Designing a minibinder against sulfur carrier protein ThiS

The target was sulfur carrier protein ThiS from Victivallales: MEILWNGVPREISGGITVAEFLAACGMKPEAVVVELNDEITGAEELCRRLNAGDRLNAFRIVAGG

The starting design was a 90-residue minibinder: EELTEEEEQLSSKKARRMLSQIYRFMRRQIRKYKKKGLSKEEILKKMRRILDVLFKKVGKQVDDPDDPKKARALLRKLFRKILREFLGVQ

The predicted pose of the binder on its target:
Amino acid sequence: MEILWNGVPREISGGITVAEFLAACGMKPEAVVVELNDEITGAEELCRRLNAGDRLNAFRIVAGG
Amino acid sequence: EELTEEEEQLSSKKARRMLSQIYRFMRRQIRKYKKKGLSKEEILKKMRRILDVLFKKVGKQVDDPDDPKKARALLRKLFRKILREFLGVQ
Repeated sequence: MEILWNGVPREISGGITVAEFLAACGMKPEAVVVELNDEITGAEELCRRLNAGDRLNAFRIVAGG
Repeated sequence: EELTEEEEQLSSKKARRMLSQIYRFMRRQIRKYKKKGLSKEEILKKMRRILDVLFKKVGKQVDDPDDPKKARALLRKLFRKILREFLGVQ
């Protein structure tokens, strides 16, 4: 299935969660602010499954060197 | 440039970089919401959500135990500064 990842079409496995997708991209949830369908997503919502046509954006906030 | 007194109060280079990135993110979001035509009240609601999310992340990201508390205090101060400058909110 397909989502818009930072505005670019991305093919993903059906049924994966936001958390699983971010992990596959090498991103730690604490290092990013996540926006799903124009809503800022907190930690409690990262277990949501992605659906076809979802718009997912992540903004990196990096404290580590 | 608007990196600013708040950032300079932090002892950790990592914490200063994180605060700077958060500042840029918050400015980006306010501009986005204004461009979308959201009301001041709607923007405030979204920015308060962002602040809540950022407080949780800031505490996990710093190396210096004293810096997490300081970074959160400066984040709130920065948040109020941004709201005042871009939304006119006290």

All structures and binding effects described here were predicted by computation rather than measured.

1. When Q61L was modeled, the complex was about as stable as before. Binder Gln61, in helix 3, had rested against target Glu30 and hydrogen-bonded to its backbone. Leucine gave up that bond but added packing with target Ala31, Ile61 and Val62, apparently an even trade. The starting design remained the parent, the basis for the next mutant.

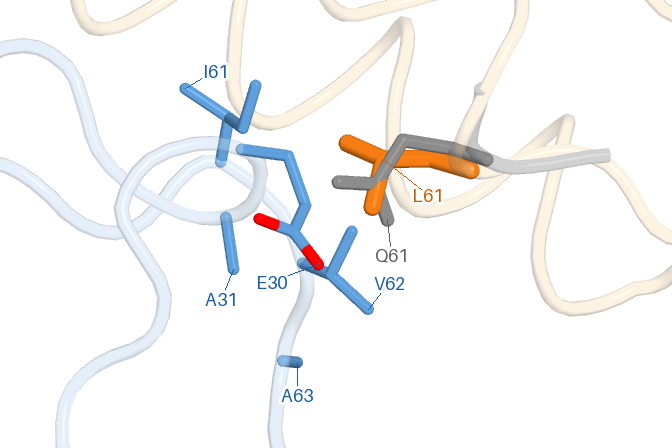
Q61L near target Glu30, Ala31, Ile61, Val62 and Ala63, with the old side chain gray, the new one orange and target residues blue. Dashes in these pictures mark polar contacts in a single prediction; the description keeps to bonds found in a majority of the models.

2. The M18P mutant was predicted to bind less well than the parent and was dropped. Binder Met18 had only grazed target Val62, and the proline could not be placed reliably. Proline lacks the backbone NH that a helix needs, so the likely cost was disruption of helix 2.

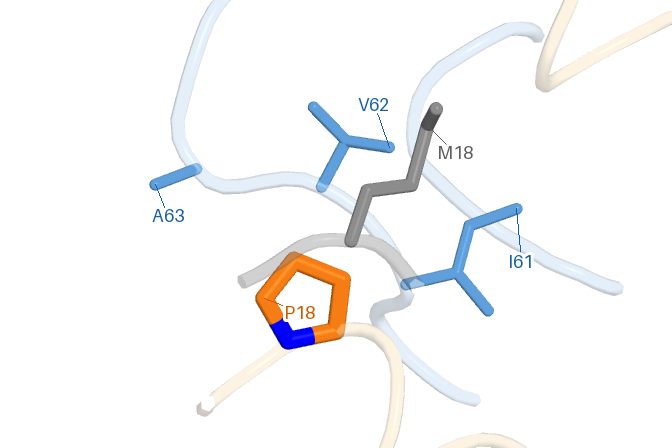
M18P beside target Ile61, Val62 and Ala63.

3. The I22M mutant's estimated affinity was higher than the parent's, and it became the new parent. Both side chains lay against target Ile61, so the contacts alone did not explain the gain. Methionine, unbranched and flexible, may have fitted that hydrophobic surface more comfortably or better suited helix 2.

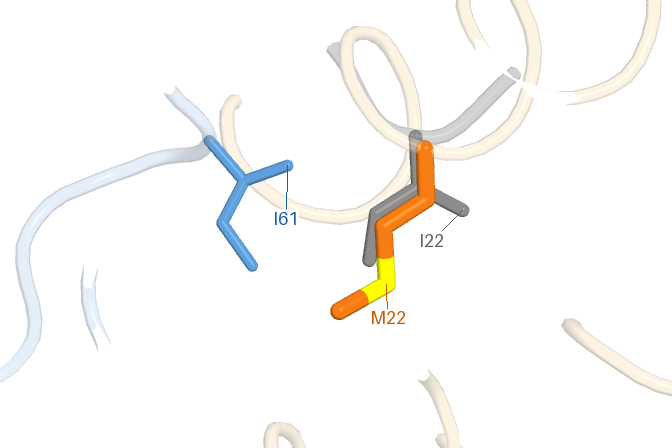
I22M beside target Ile61.

4. Modeling K45R left the stability of the complex essentially unchanged. Binder Lys45 had no lasting contact with the target, whereas arginine formed a salt bridge with target Glu39. Binder Arg49 also gained a hydrogen bond to the backbone of target Ile40. Such polar contacts may barely repay the cost of displacing water. The parent was retained.

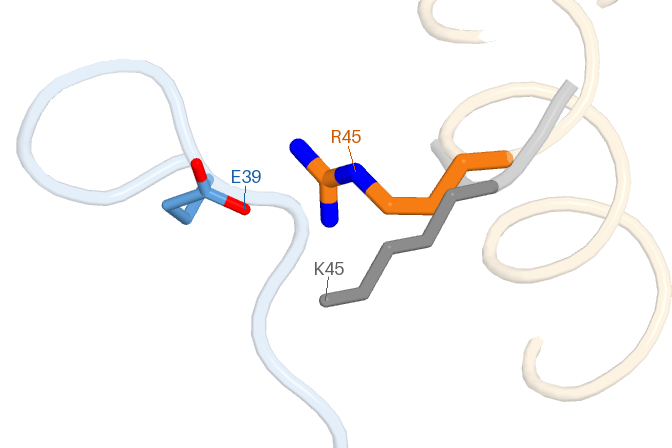
K45R beside target Glu39.

5. For R49K, the computed effect was negligible, and the parent stayed. Binder Arg49 had formed salt bridges with target Glu44 and Glu45. Lysine kept the Glu45 bridge and hydrogen-bonded to the backbone of target Ile40, while binder Gln61 gained packing with target Val62. These gains plausibly offset the lost bridge.

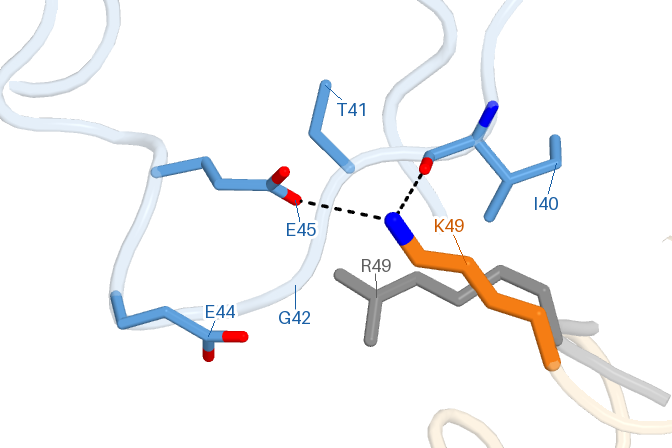
R49K near target Ile40, Glu44 and Glu45.

6. The mutant combining M18L, Q29M and K60H had a predicted affinity close to the parent's and was not kept. Binder Leu18 packed against target Ile61, Val62 and Ala63, where methionine had made little contact. However, binder Met29 lost glutamine's hydrogen bond to target Glu35, and binder His60 lost lysine's packing with target Glu30. Neighboring contacts also shifted, and gains and losses may have canceled.

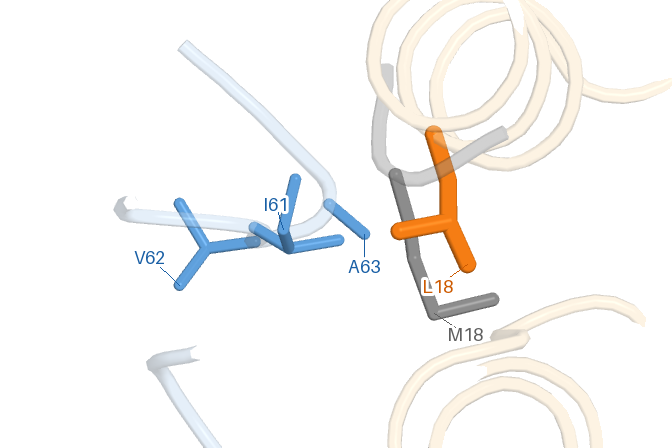
M18L beside target Ile61, Val62 and Ala63.

7. With Q61S, the modeled complex was about as stable as the parent's, and the edit was set aside. In this parent, binder Gln61 only brushed target Ala63, while serine hydrogen-bonded to the backbone of target Glu30. Together with Q61L, this suggested a position tolerant of differences in size and polarity.

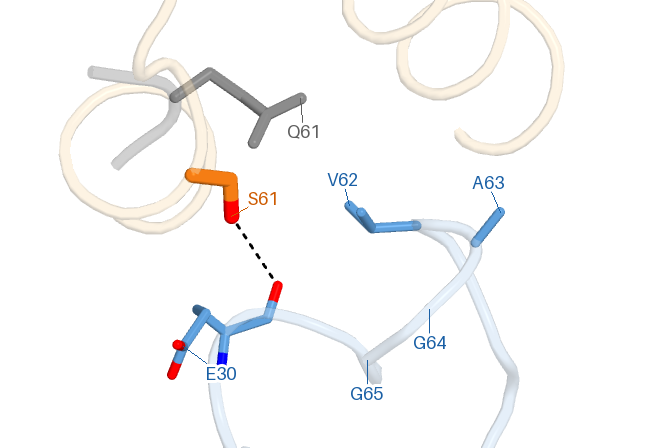
Q61S near target Glu30, Val62 and Ala63.

8. Together, R28H, R49N and K57V were predicted to be detrimental and were discarded. Binder Lys57 had hydrogen-bonded to the backbones of target Pro29 and Val32 while lying along target Val32, Val33 and Ile61. Valine, short and without a side-chain donor, kept only the Ile61 contact. Binder His28 lost arginine's packing with target Phe59, and binder Asn49 exchanged salt bridges to target Glu44 and Glu45 for a hydrogen bond to the target's Ile40 backbone. Any of these losses could have contributed.

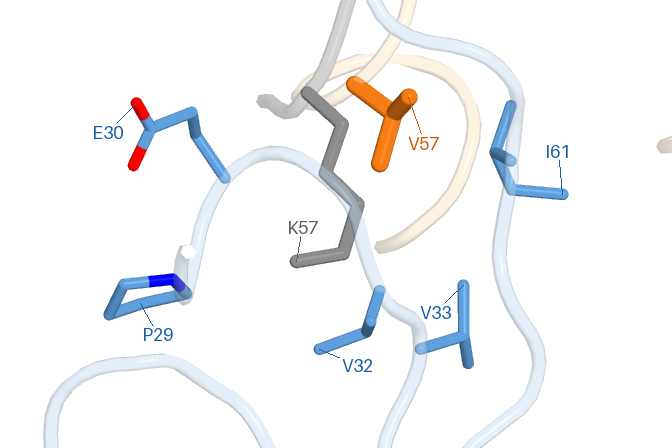
K57V among target Pro29, Glu30, Val32, Val33 and Ile61.

9. The Q29D mutant was expected to bind more weakly than the parent, which was retained. Binder Gln29 had hydrogen-bonded to target Glu35, and aspartate instead put a negative charge beside that carboxylate. Repulsion was the likely cause, although binder Arg49 also lost its salt bridge with target Glu44.

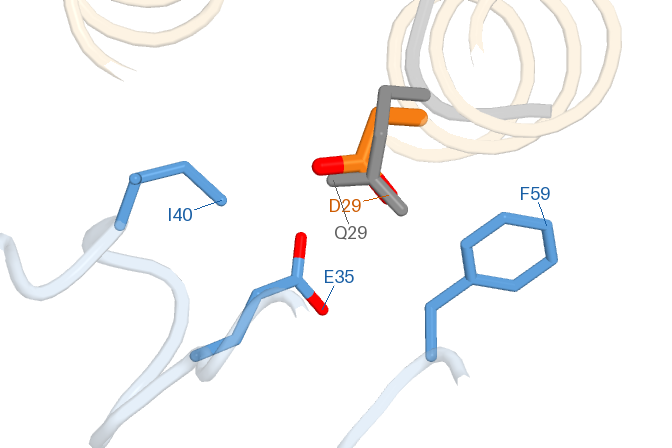
Q29D near target Glu35, Ile40 and Phe59.

10. When Y33V was modeled, the complex was destabilized, and the edit was dropped. Binder Tyr33 had touched target Ile40 only lightly, and valine made no persistent contact. So small a change hardly explained the result. The smaller, β-branched valine may have supported helix 2 less well.

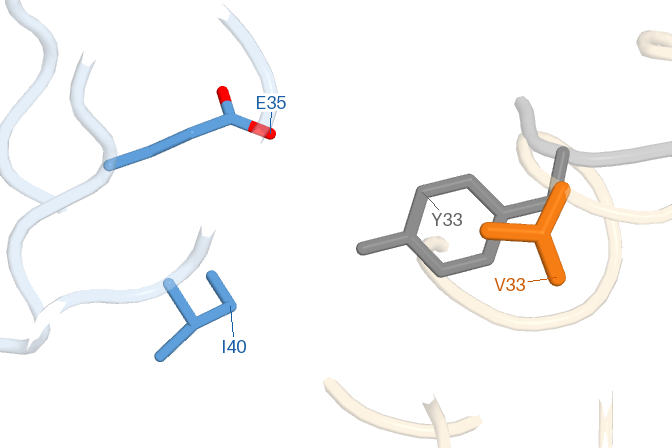
Y33V near target Glu35 and Ile40.

11. The K14Y edit was computed to be inconsequential and was not carried forward. Binder Lys14 had skimmed target Val62 and Ala63. Tyrosine found no steady partner, though binder Gln61 gained packing with target Val62. An aromatic ring seemed to offer little at this edge of the interface.

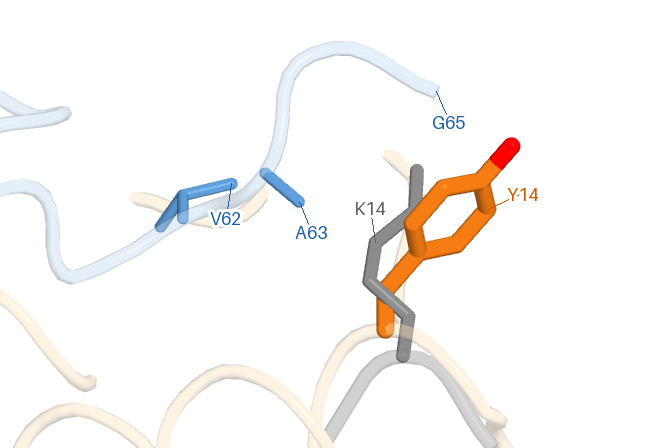
K14Y near target Val62, Ala63 and Gly65.

12. The F25I mutant's estimated affinity exceeded the parent's, making it the new parent. Binder Phe25 had packed against target Val33, Ile40 and Phe59, and isoleucine kept Val33 and Phe59. Binder Gln29 now packed against target Ile40, and binder Arg28 gained a salt bridge with target Glu35. The smaller hydrophobic side chain probably let its helix 2 neighbors settle against the target.

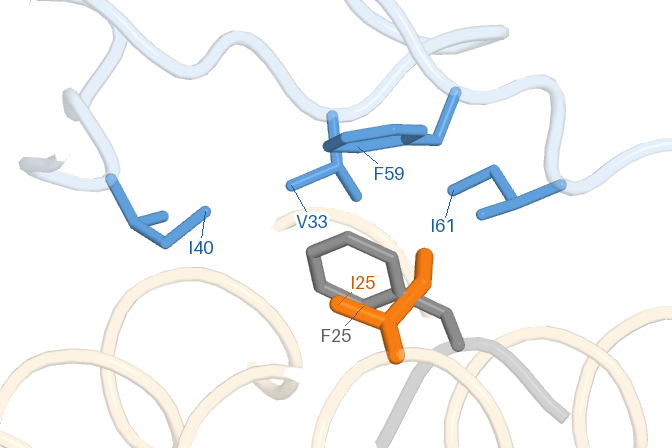
F25I among target Val33, Ile40, Phe59 and Ile61.

13. Introducing V53N greatly destabilized the modeled complex, so the parent stayed. Binder Val53, in helix 3, had sat against target Ile40 and Gly42. Asparagine made only glancing contact with target Val33, Thr41 and Gly42. The edit probably both removed close packing and left a polar amide without partners on a largely nonpolar surface.

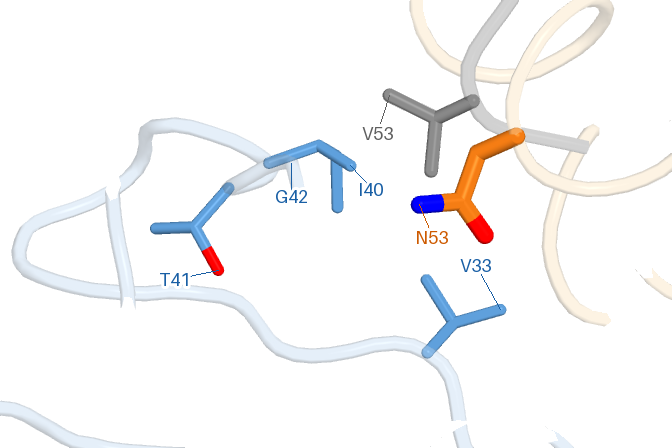
V53N among target Val33, Ile40, Thr41 and Gly42.

14. The combination of K45R, K46R and R49K was predicted to be beneficial and became the parent. Binder Arg46 kept the salt bridge with target Glu39 and added packing against it. Binder Lys49 preserved the bridge to target Glu45, while binder Arg45 had no steady target contact. In helix 2, binder Gln29 and Tyr33 gained hydrogen bonds to the backbone of target Asp38, and binder Lys32 packed against that residue. With charge unchanged, a better fit to this acidic loop was a plausible cause. K45R and R49K had each been neutral in an earlier parent, but K46R was never tested alone, so the credit belonged to the set.

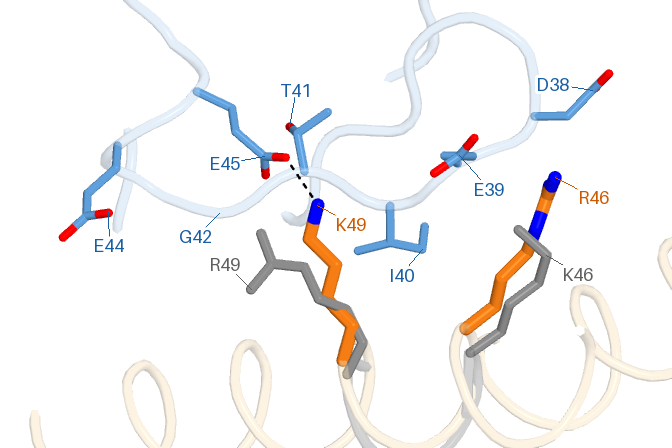
R49K and K46R near target Asp38, Glu39, Ile40, Glu44 and Glu45.

15. The mutant carrying E1S, K14G and I25F had a lower estimated affinity than the parent and was dropped. Binder residue 1 had no lasting target contact in either form, and binder Gly14 lost lysine's packing with target Val62. Binder Phe25 regained target Ile40, while binder Gln29 lost its contacts with target Asp38 and Ile40, and binder Arg28 lost its bridge to target Glu35. This resembled F25I in reverse, although glycine may also have loosened helix 2.

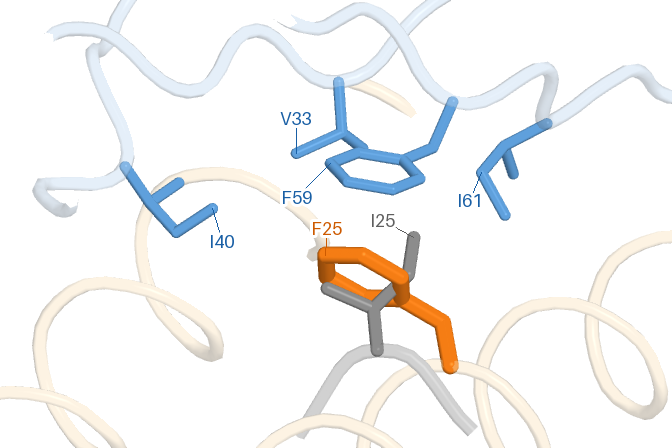
I25F among target Val33, Ile40, Phe59 and Ile61.

16. When K14G, I25F and F86N were modeled together, the complex was strongly destabilized, and the parent was retained. Binder Phe25 again reached target Ile40, while binder Gly14, Arg28 and Gln29 lost contacts with target Val62, Glu35 and Asp38, respectively. Binder residue 86, in helix 4, had no steady target contact before or after. The larger penalty than in the previous mutant suggested that Phe86 supported the binder's own fold, though F86N was not isolated.

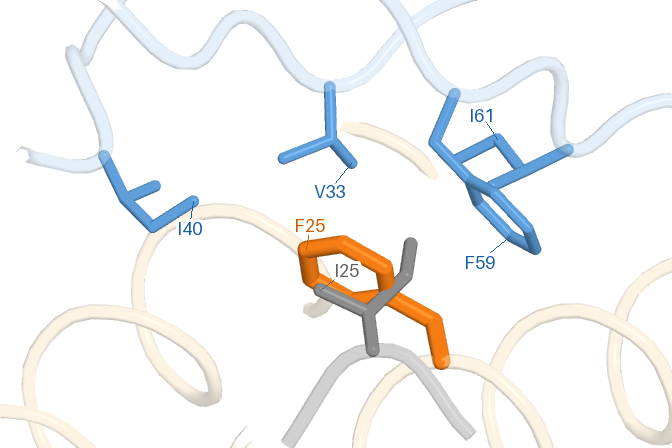
I25F with target Val33, Ile40, Phe59 and Ile61.

17. For Q21F, I25F and K49Q together, the predicted effect was severely detrimental, and the mutant was discarded. Binder Phe21 extended glutamine's contact with target Ile61 to target Val33 and Arg60. Binder Gln49 traded the salt bridge with target Glu45 for a hydrogen bond to the target's Ile40 backbone. With binder Phe25 back against target Ile40, binder Arg28 and Gln29 lost the same contacts as in mutant 15. Added aromatic packing evidently did not compensate, but no single edit could be blamed.

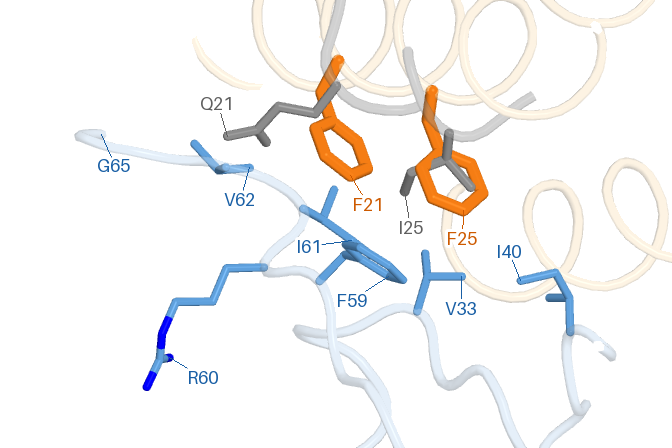
I25F and Q21F near target Val33, Ile40, Phe59, Arg60 and Ile61.

The best design overall was mutant 14, which carried I22M, F25I, K45R, K46R and R49K. It was predicted to be far better than the starting design, and its interface was modeled with confidence.

Its sequence was: EELTEEEEQLSSKKARRMLSQMYRIMRRQIRKYKKKGLSKEEILRRMRKILDVLFKKVGKQVDDPDDPKKARALLRKLFRKILREFLGVQ

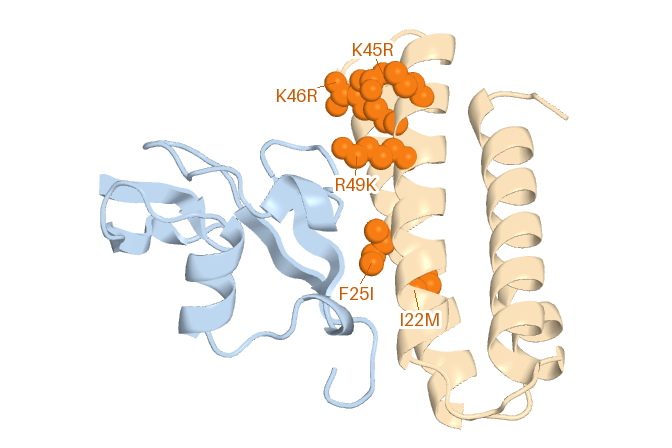
The final complex, with the target pale blue, the binder pale orange and side chains that differ from the start shown as orange spheres.

The predictions favored a hydrophobic center with moderately sized side chains: binder Met22 against target Ile61, binder Ile25 against target Val33 and Phe59, and binder Ile50 and Val53 against target Ile40. Beside this center, binder Lys57 offered both a long aliphatic stem for packing and an amine for the target's backbone, although it was never edited alone.

Along the target's acidic flank, they favored positive charges and hydrogen-bond donors. Binder Arg28, Gln29, Lys32, Tyr33 and Lys36 together engaged target Glu35 and Asp38, while binder Arg46 and Lys49 paired with target Glu39 and Glu45. Binder position 61 tolerated varied chemistry.

In the binder, the predictions disfavored proline at 18, phenylalanine in place of isoleucine at 25, an acid at 29, valine at 33 and, most strongly among single edits, polar asparagine at 53. They also disfavored the combinations that removed the positive charge at 49 or placed glycine at 14, the latter especially when Phe86 was replaced too.